# Side-chain substitutions in a nanobody directed at a KaiB family protein

The target was a circadian clock KaiB family protein from a Calditrichota bacterium.

Target sequence: MDNQKQIKYHFTLYILGLSVNSQNSLYNLKQMCELYLKDDYLMEIVDVLENPELAETEKILATPTLVIHKPGPVKRLVGDLGNWDRLIELLGIDI

Starting nanobody, numbered sequentially: QVQLVESGGGLVQAGGSLRLSCAASGNINNFRVMGWYRQTPGSQRELVATIEYDAGGNAGNTNYVDSVKGRFTISGDNAKNTVYLQMSSLKPEDTAVYYCNLQLFLGRRRTVDFYWGQGTQVTVSS

Co-folded model of the target and the binder:
Amino acid sequence: MDNQKQIKYHFTLYILGLSVNSQNSLYNLKQMCELYLKDDYLMEIVDVLENPELAETEKILATPTLVIHKPGPVKRLVGDLGNWDRLIELLGIDI
Amino acid sequence: QVQLVESGGGLVQAGGSLRLSCAASGNINNFRVMGWYRQTPGSQRELVATIEYDAGGNAGNTNYVDSVKGRFTISGDNAKNTVYLQMSSLKPEDTAVYYCNLQLFLGRRRTVDFYWGQGTQVTVSS
């Protein structure tokens, strides 16, 4: 699937409703993507309130949680994603 | 595309009040969230308040950062596609450029597009 699109970055953000923490994580992720990733990413958002089975399958124990599928290996970051230096490091982005 | 037009900023004494407005126009079907962020020079934008909308366009849950709870109230007027931020008991630390935000969720792809206004200055003098 993703190979045909040649997507370099693929991640899923798990949130719990649209609380302050959820909004902060969405904001931080969108801003980072627009600044550094342009069109080279696939971002998916899963609201645990709407899709609890997806969160159980992925073993999501806290929200917000970002699951980075690409680049591998799979990595996870819990919290509102306010530390962009940590995100840049985990995604392997050259600044 | 989507346009957000803010108004209502200005200079006010500490303890005073202001009401910000943001009118949305363009292709805004299926928006889920409108809100306000603020920014001071040298800092990232920070969330102030949000209001959620259901699929029928009815305003629902509101959320506030702790620093404005009890002082600020966000509300919406769906007939005018407008959101308001009523700010009371203003403090010098509320001084910032306030930005309107609109979020469109693309359900099948589970993505979100953020749209921003031009910003309106709020200055609270001590």

All structures and binding effects are computed predictions and may be mistaken.

## The surface around target L18 and L26

The first variant combined A55D in CDR2 with F105W in CDR3 and was predicted to bind better than the starting nanobody. Neither residue at position 55 engaged the target steadily. F105 had only grazed target L18, L26 and I45, whereas W105 rested against L18 and I45. The larger ring plausibly filled this hydrophobic surface better, although it was not tested alone. This variant became the parent.

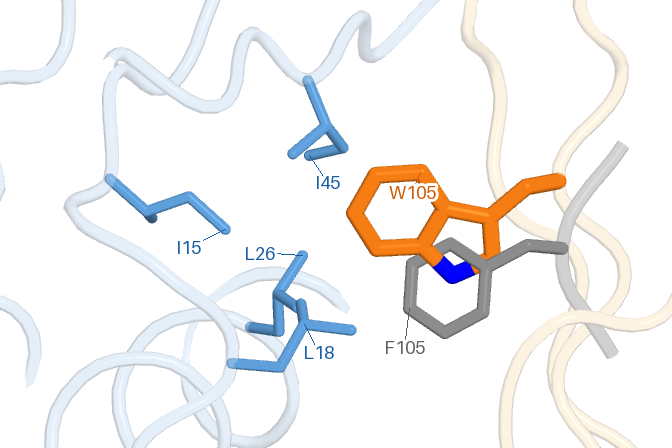
F105W near target I15, L18, L26 and I45, with the old side chain gray, the new one orange and target residues blue. Here and below, any dashes link polar atoms that lie close in one sampled model; the text goes by what most predictions agree on, which may be fewer bonds.

W105V with F114Y, both in CDR3, greatly underperformed the parent in silico. F114 had lain against L26, Y27 and K30 on a target helix. The variant could not be placed reliably, so the loss of bulk at 105 could not be weighed against the added hydroxyl at 114.

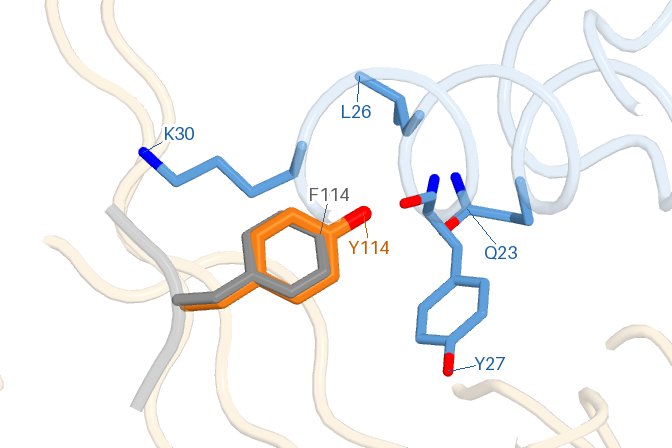
F114Y beside target Q23, L26, Y27 and K30.

Pairing W105H with T111R in CDR3 made binding much less likely, by the model. A smaller, more polar ring replaced the tryptophan, and a long cation replaced a threonine that had skimmed target L42, M43 and E44. With no dependable structure, either could have been responsible.

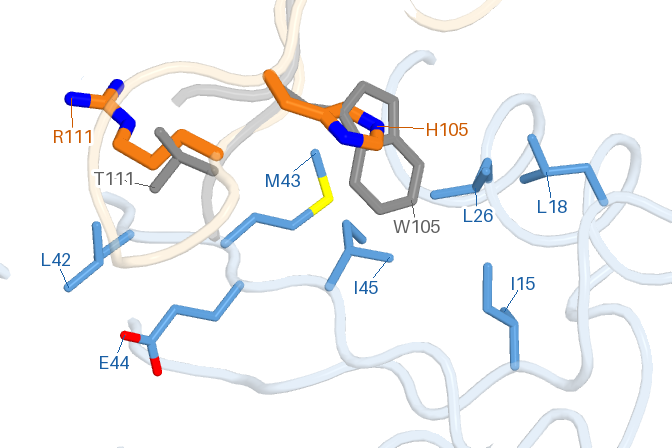
W105H and T111R with target I15, L18, L26 and the L42 to I45 stretch.

R32K, a single substitution in CDR1, was superior by the score and gave the next parent. Lysine kept the arginine's salt bridge to target E50 and added contact with L18, suggesting that the slimmer cation fitted better between these loop residues. Elsewhere, binder R110 gained a salt bridge to target E44, and framework R45 met target Y27.

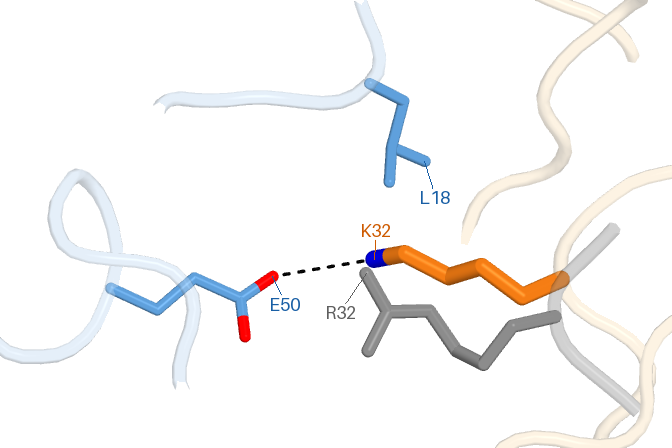
R32K with target L18 and E50.

## CDR3 along the target strand

A variant carrying T50S in CDR2 with R109Q and V112L in CDR3 was predicted to bind far worse than the parent. S50 formed a hydrogen bond to target Q23 in place of the threonine's packing, Q109 leaned on target E44, and L112 added target M43 to the valine's contacts with L26 and I45. Binder R110 switched its salt bridge from E44 to E50. These contacts did not readily explain so large a decline.

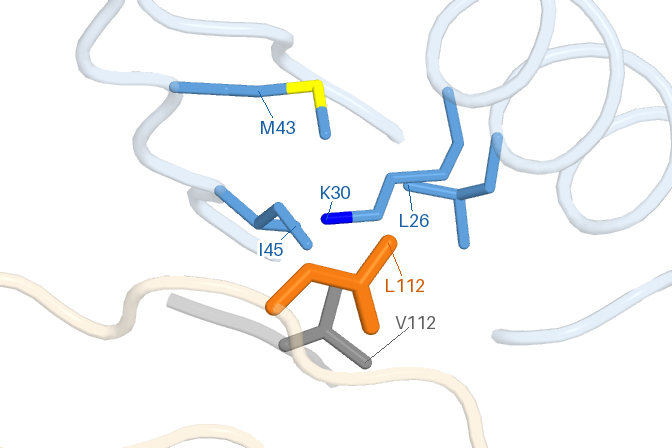
V112L among target L26, K30, M43 and I45.

R109I with R110Y performed about as well as the parent in silico, and was not carried forward. R109 had only brushed target E44, while I109 settled against E44 and L54. Y110 kept the backbone hydrogen bond to I45 in the target strand, laid its ring against I45 and E50, and hydrogen-bonded to E50. These gains may have offset losing the E44 salt bridge and the contact of framework R45 with target Y27.

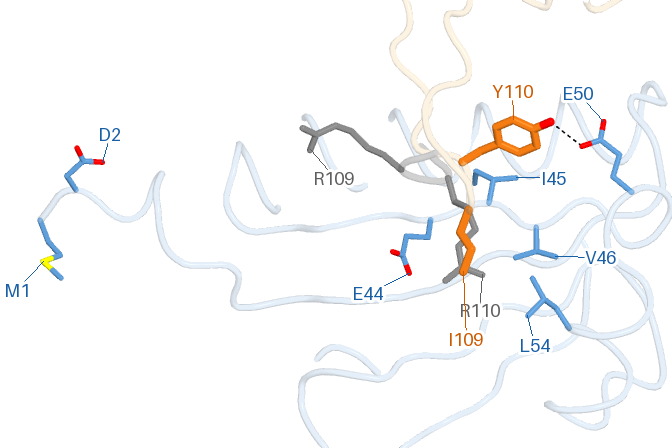
R109I and R110Y near target E44, I45, V46, E50 and L54.

The reverse arrangement, R109Y with R110I, was markedly inferior by the score. Y109 lay against target E44, and binder V33 gained contact with target L18. I110 still touched target I45 but lost both the backbone bond to it and the E44 salt bridge, which probably loosened the loop's hold on the strand.

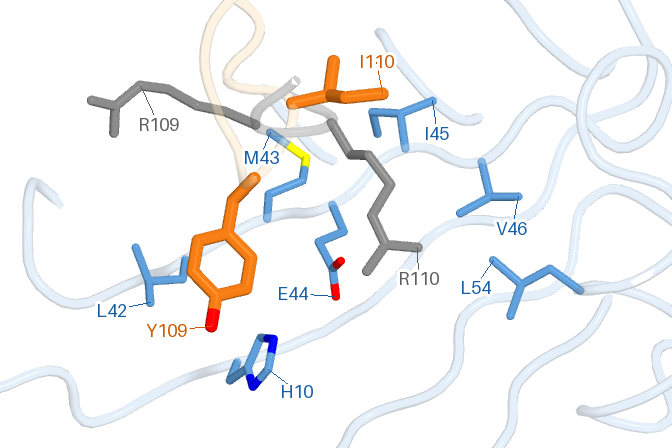
R109Y and R110I beside target L42 to V46 and L54.

By the model, R110S with V112I was less likely to bind than the parent. I112 reproduced the valine's contacts with target L26 and I45 and its backbone hydrogen bond to K30. S110 preserved the backbone bond to I45 but offered no replacement for the salt bridge, a likely cost even though binder R109 moved onto target E44.

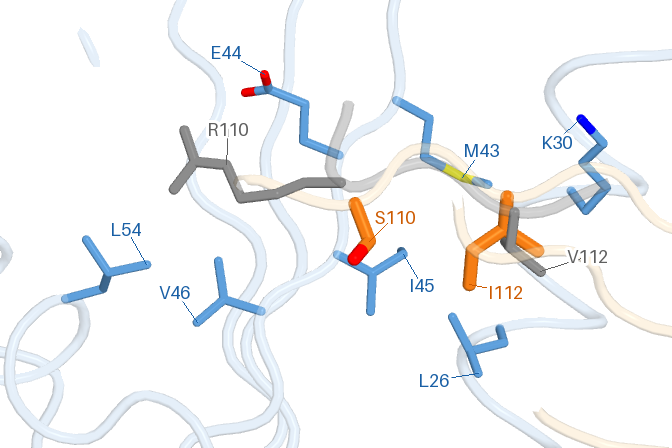
R110S and V112I with target L26, K30, M43 to V46 and L54.

N58R in CDR2, together with R109I, also underperformed in silico. Position 58 had no lasting contact before or after. I109 pressed against target E44 as binder R110 turned from E44 to E50, so the new contact may have come at the expense of a more useful one.

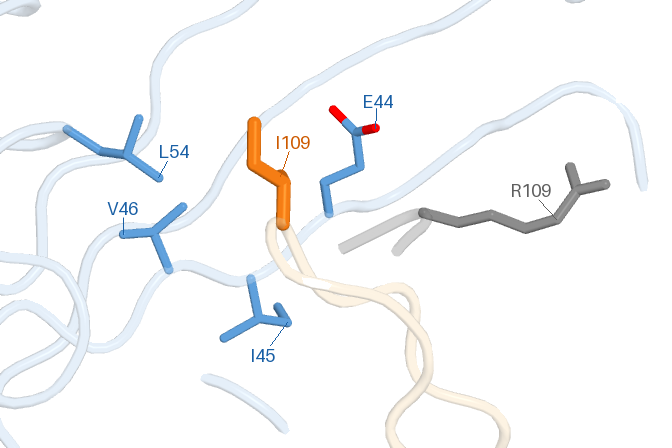
R109I near target E44, I45, V46 and L54, with the old binder superposed on the new pose.

Predicted binding was far worse for W105I with R110F. The pair removed both the large ring against target L18 and I45 and the charge facing E44. No trustworthy binding mode emerged, leaving their separate effects unknown.

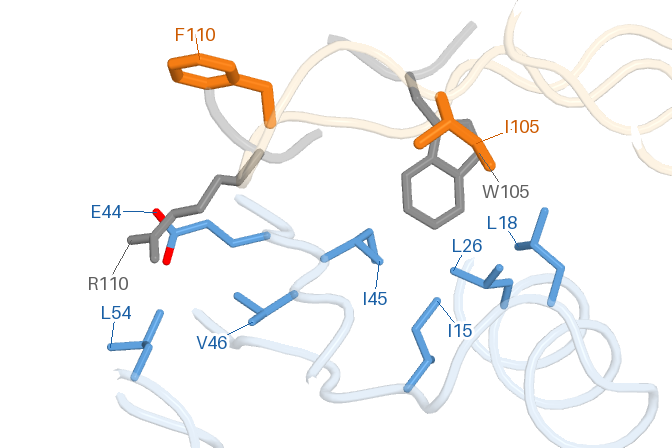
W105I and R110F with target I15, L18, L26, E44 to V46 and L54.

Combining R108I, R109I and R110Y left the score essentially level with the parent, which was retained. I109 again met target E44 and L54, and Y110 again engaged I45 and E50. Position 108 had no stable contact as either residue, and its charge appeared dispensable here.

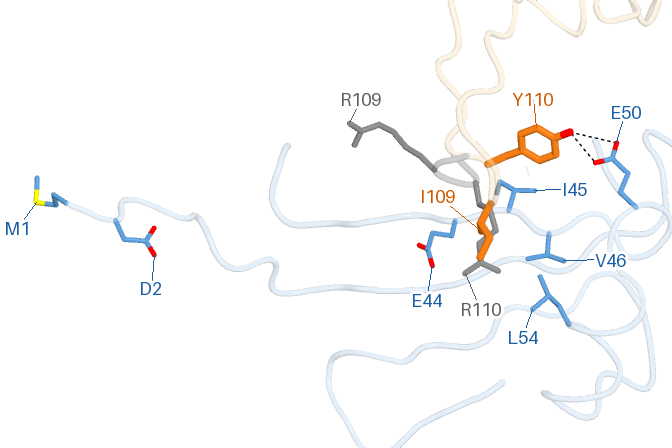
R109I and R110Y alongside target E44, I45, V46, E50 and L54.

## The hydrophobic contacts of CDR3 and their neighbors

K32H, W105F and R110Y together were predicted to bind worse than the parent. H32 lost the lysine's hold on target L18 and E50, and F105 only grazed L18. Y110 kept its backbone bond to target I45 but did not engage E50. Binder R109 gained a backbone bond to I45, while framework R45 left target Y27. Weaker coverage of L18 and E50 was a plausible cause.

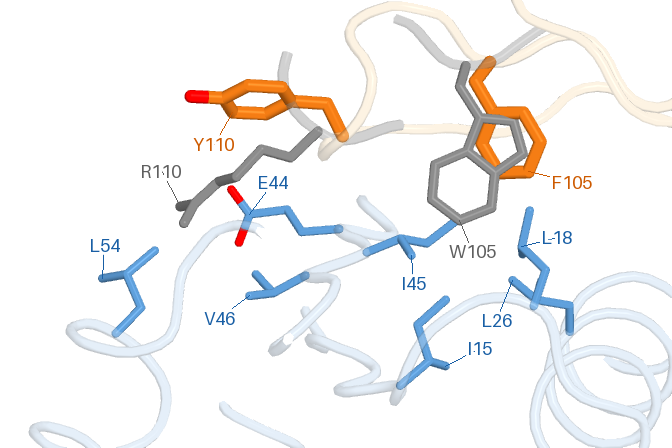
W105F and R110Y near target I15, L18, L26, E44 to V46 and L54.

The combination of N58Y, W105F and T111I fell far below the parent in silico. It shrank the ring at 105, made the residue beside target L42 and M43 more hydrophobic, and enlarged one with no steady contact. The complex was too uncertain to interpret, though every variant that gave up W105 had fared worse.

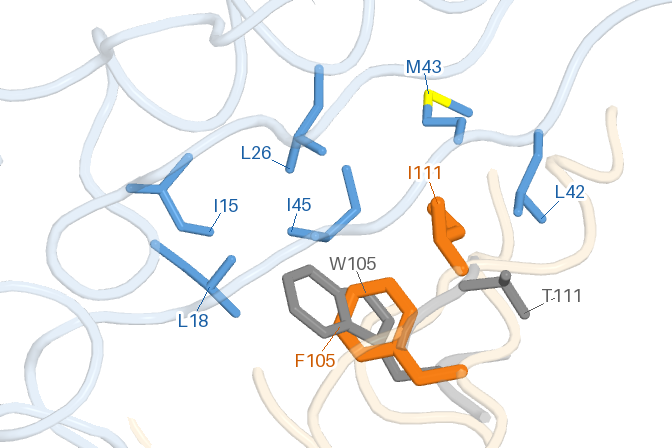
W105F and T111I with target I15, L18, L26, L42, M43 and I45.

T111A with F114V was much less likely to bind, by the model. A111 lost the threonine's faint contact with target L42 and M43, and V114 reached K30 but no longer L26 or Y27. Binder T50, R110 and V112 also lost their respective interactions with target Q23, E44 and K30. Removing the ring from the helix may have unsettled the wider interface.

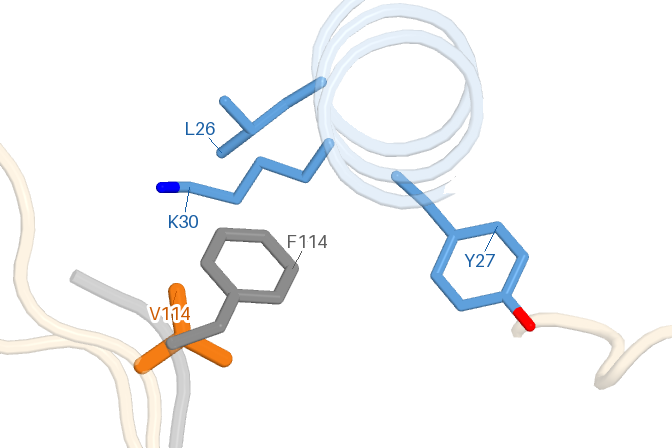
F114V facing target L26, Y27 and K30.

## The approach to target E44 and E50

R109I alone was inferior to the parent by the score. Isoleucine made closer contact with target E44 than arginine had, but the salt bridge from binder R110 to E44 disappeared. Since the same substitution had been neutral alongside R110Y, its value seemed to depend on its neighbor.

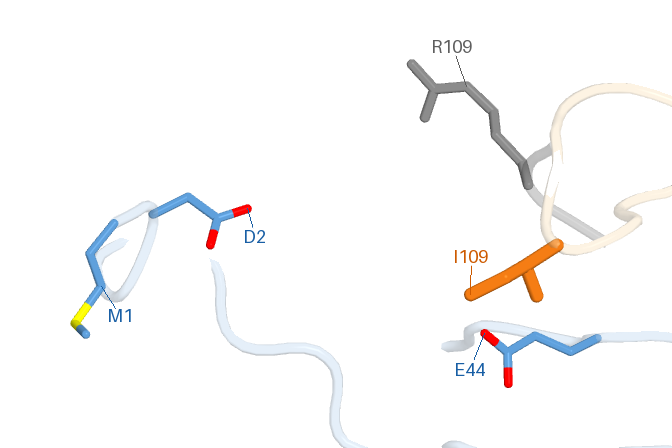
R109I with target M1, D2 and E44.

A predicted decline in binding followed R109H, R110Q and V112I. I112 behaved like valine, but H109 and Q110 only skimmed the target strand. Position 110 lost both its E44 salt bridge and its backbone bond to I45, probably leaving the loop poorly anchored, and framework R45 parted from target Y27.

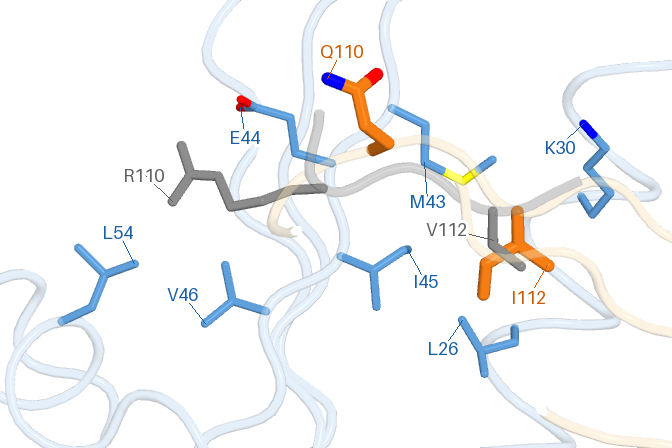
R110Q and V112I near target L26, K30, M43 to V46 and L54.

R109Y with D113S, both in CDR3, underperformed the parent in silico. Position 113 remained in marginal contact with target K30, although without a complementary charge. Y109 rested on target E44, while binder R110 lost its salt bridge there and framework R45 lost target Y27. The added ring apparently did not make up for these losses.

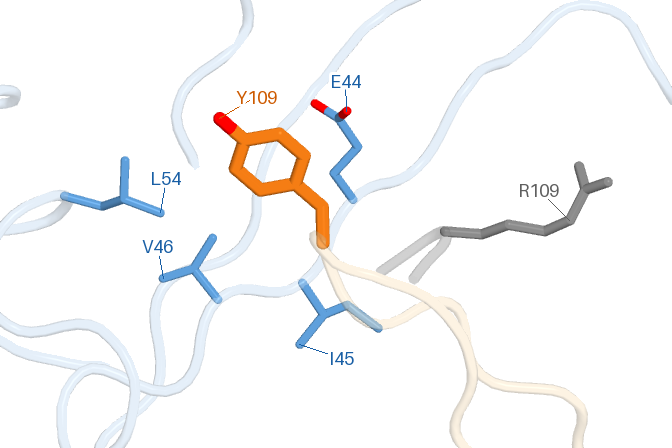
R109Y beside target E44, I45, V46 and L54, with the old binder superposed on the new pose.

F31L in CDR1, combined with R109I and R110Y, was predicted to bind better than the parent and replaced it. I109 covered target V46 as well as E44 and L54, and Y110 again held I45 and E50, although binder T50 and V112 lost their packing against target Q23 and I45, respectively. Because the CDR3 pair alone had been neutral, the comparison pointed to F31L. Neither residue at 31 touched the target steadily, so its effect was presumably indirect.

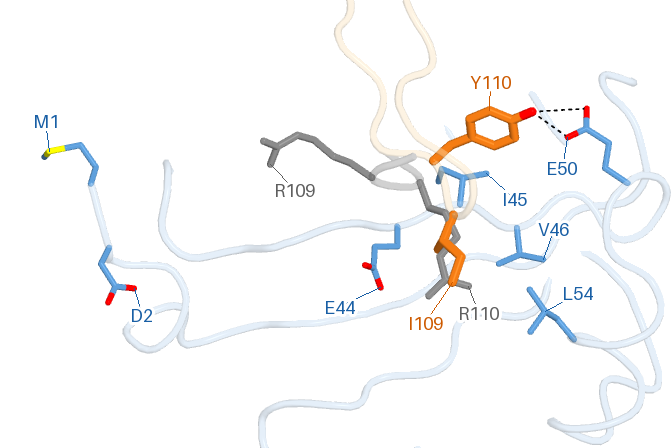
R109I and R110Y against target E44, I45, V46, E50 and L54.

## The interface as a whole

This last variant was the best overall, carrying F31L, R32K, A55D, F105W, R109I and R110Y. Its interface was modelled with confidence, and it was predicted to bind far better than the starting nanobody.

Final sequence: QVQLVESGGGLVQAGGSLRLSCAASGNINNLKVMGWYRQTPGSQRELVATIEYDDGGNAGNTNYVDSVKGRFTISGDNAKNTVYLQMSSLKPEDTAVYYCNLQLWLGRIYTVDFYWGQGTQVTVSS

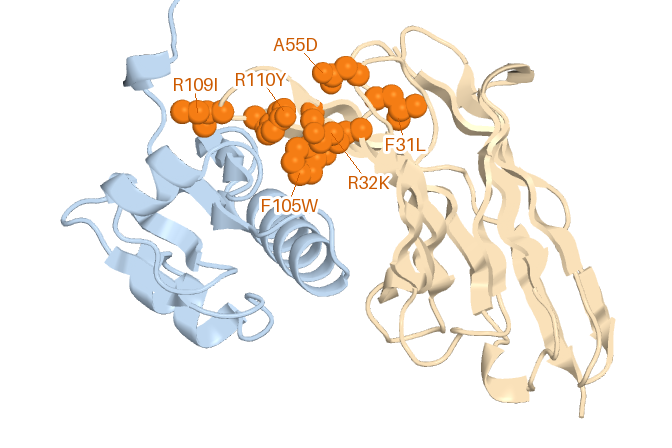
The final complex, with the target pale blue, the binder pale orange and side chains that differ from the start as orange spheres.

The predictions favored large aromatic side chains on the target's hydrophobic surface: binder W105 over I15, L18, L26 and I45, and binder F114 against L26 and K30. Binder K32 supplied both a charge for target E50 and contact with L18. Around these, binder Y37 and W116 covered target Y27, binder L47 met target V20, binder E52 and N63 engaged target L18, and binder Q103 hydrogen-bonded to target Q23.

The models also favored keeping the backbone hydrogen bonds from binder positions 110 and 112 to target I45 and K30. Position 110 did best with a side chain that engaged an acidic target residue, either arginine at E44 or tyrosine at E50, the latter partnered by isoleucine at 109. The changes to avoid, mostly judged in combination, were smaller residues at 105 or 114, loss of the cation at 32, and replacement of R109 without tyrosine at 110.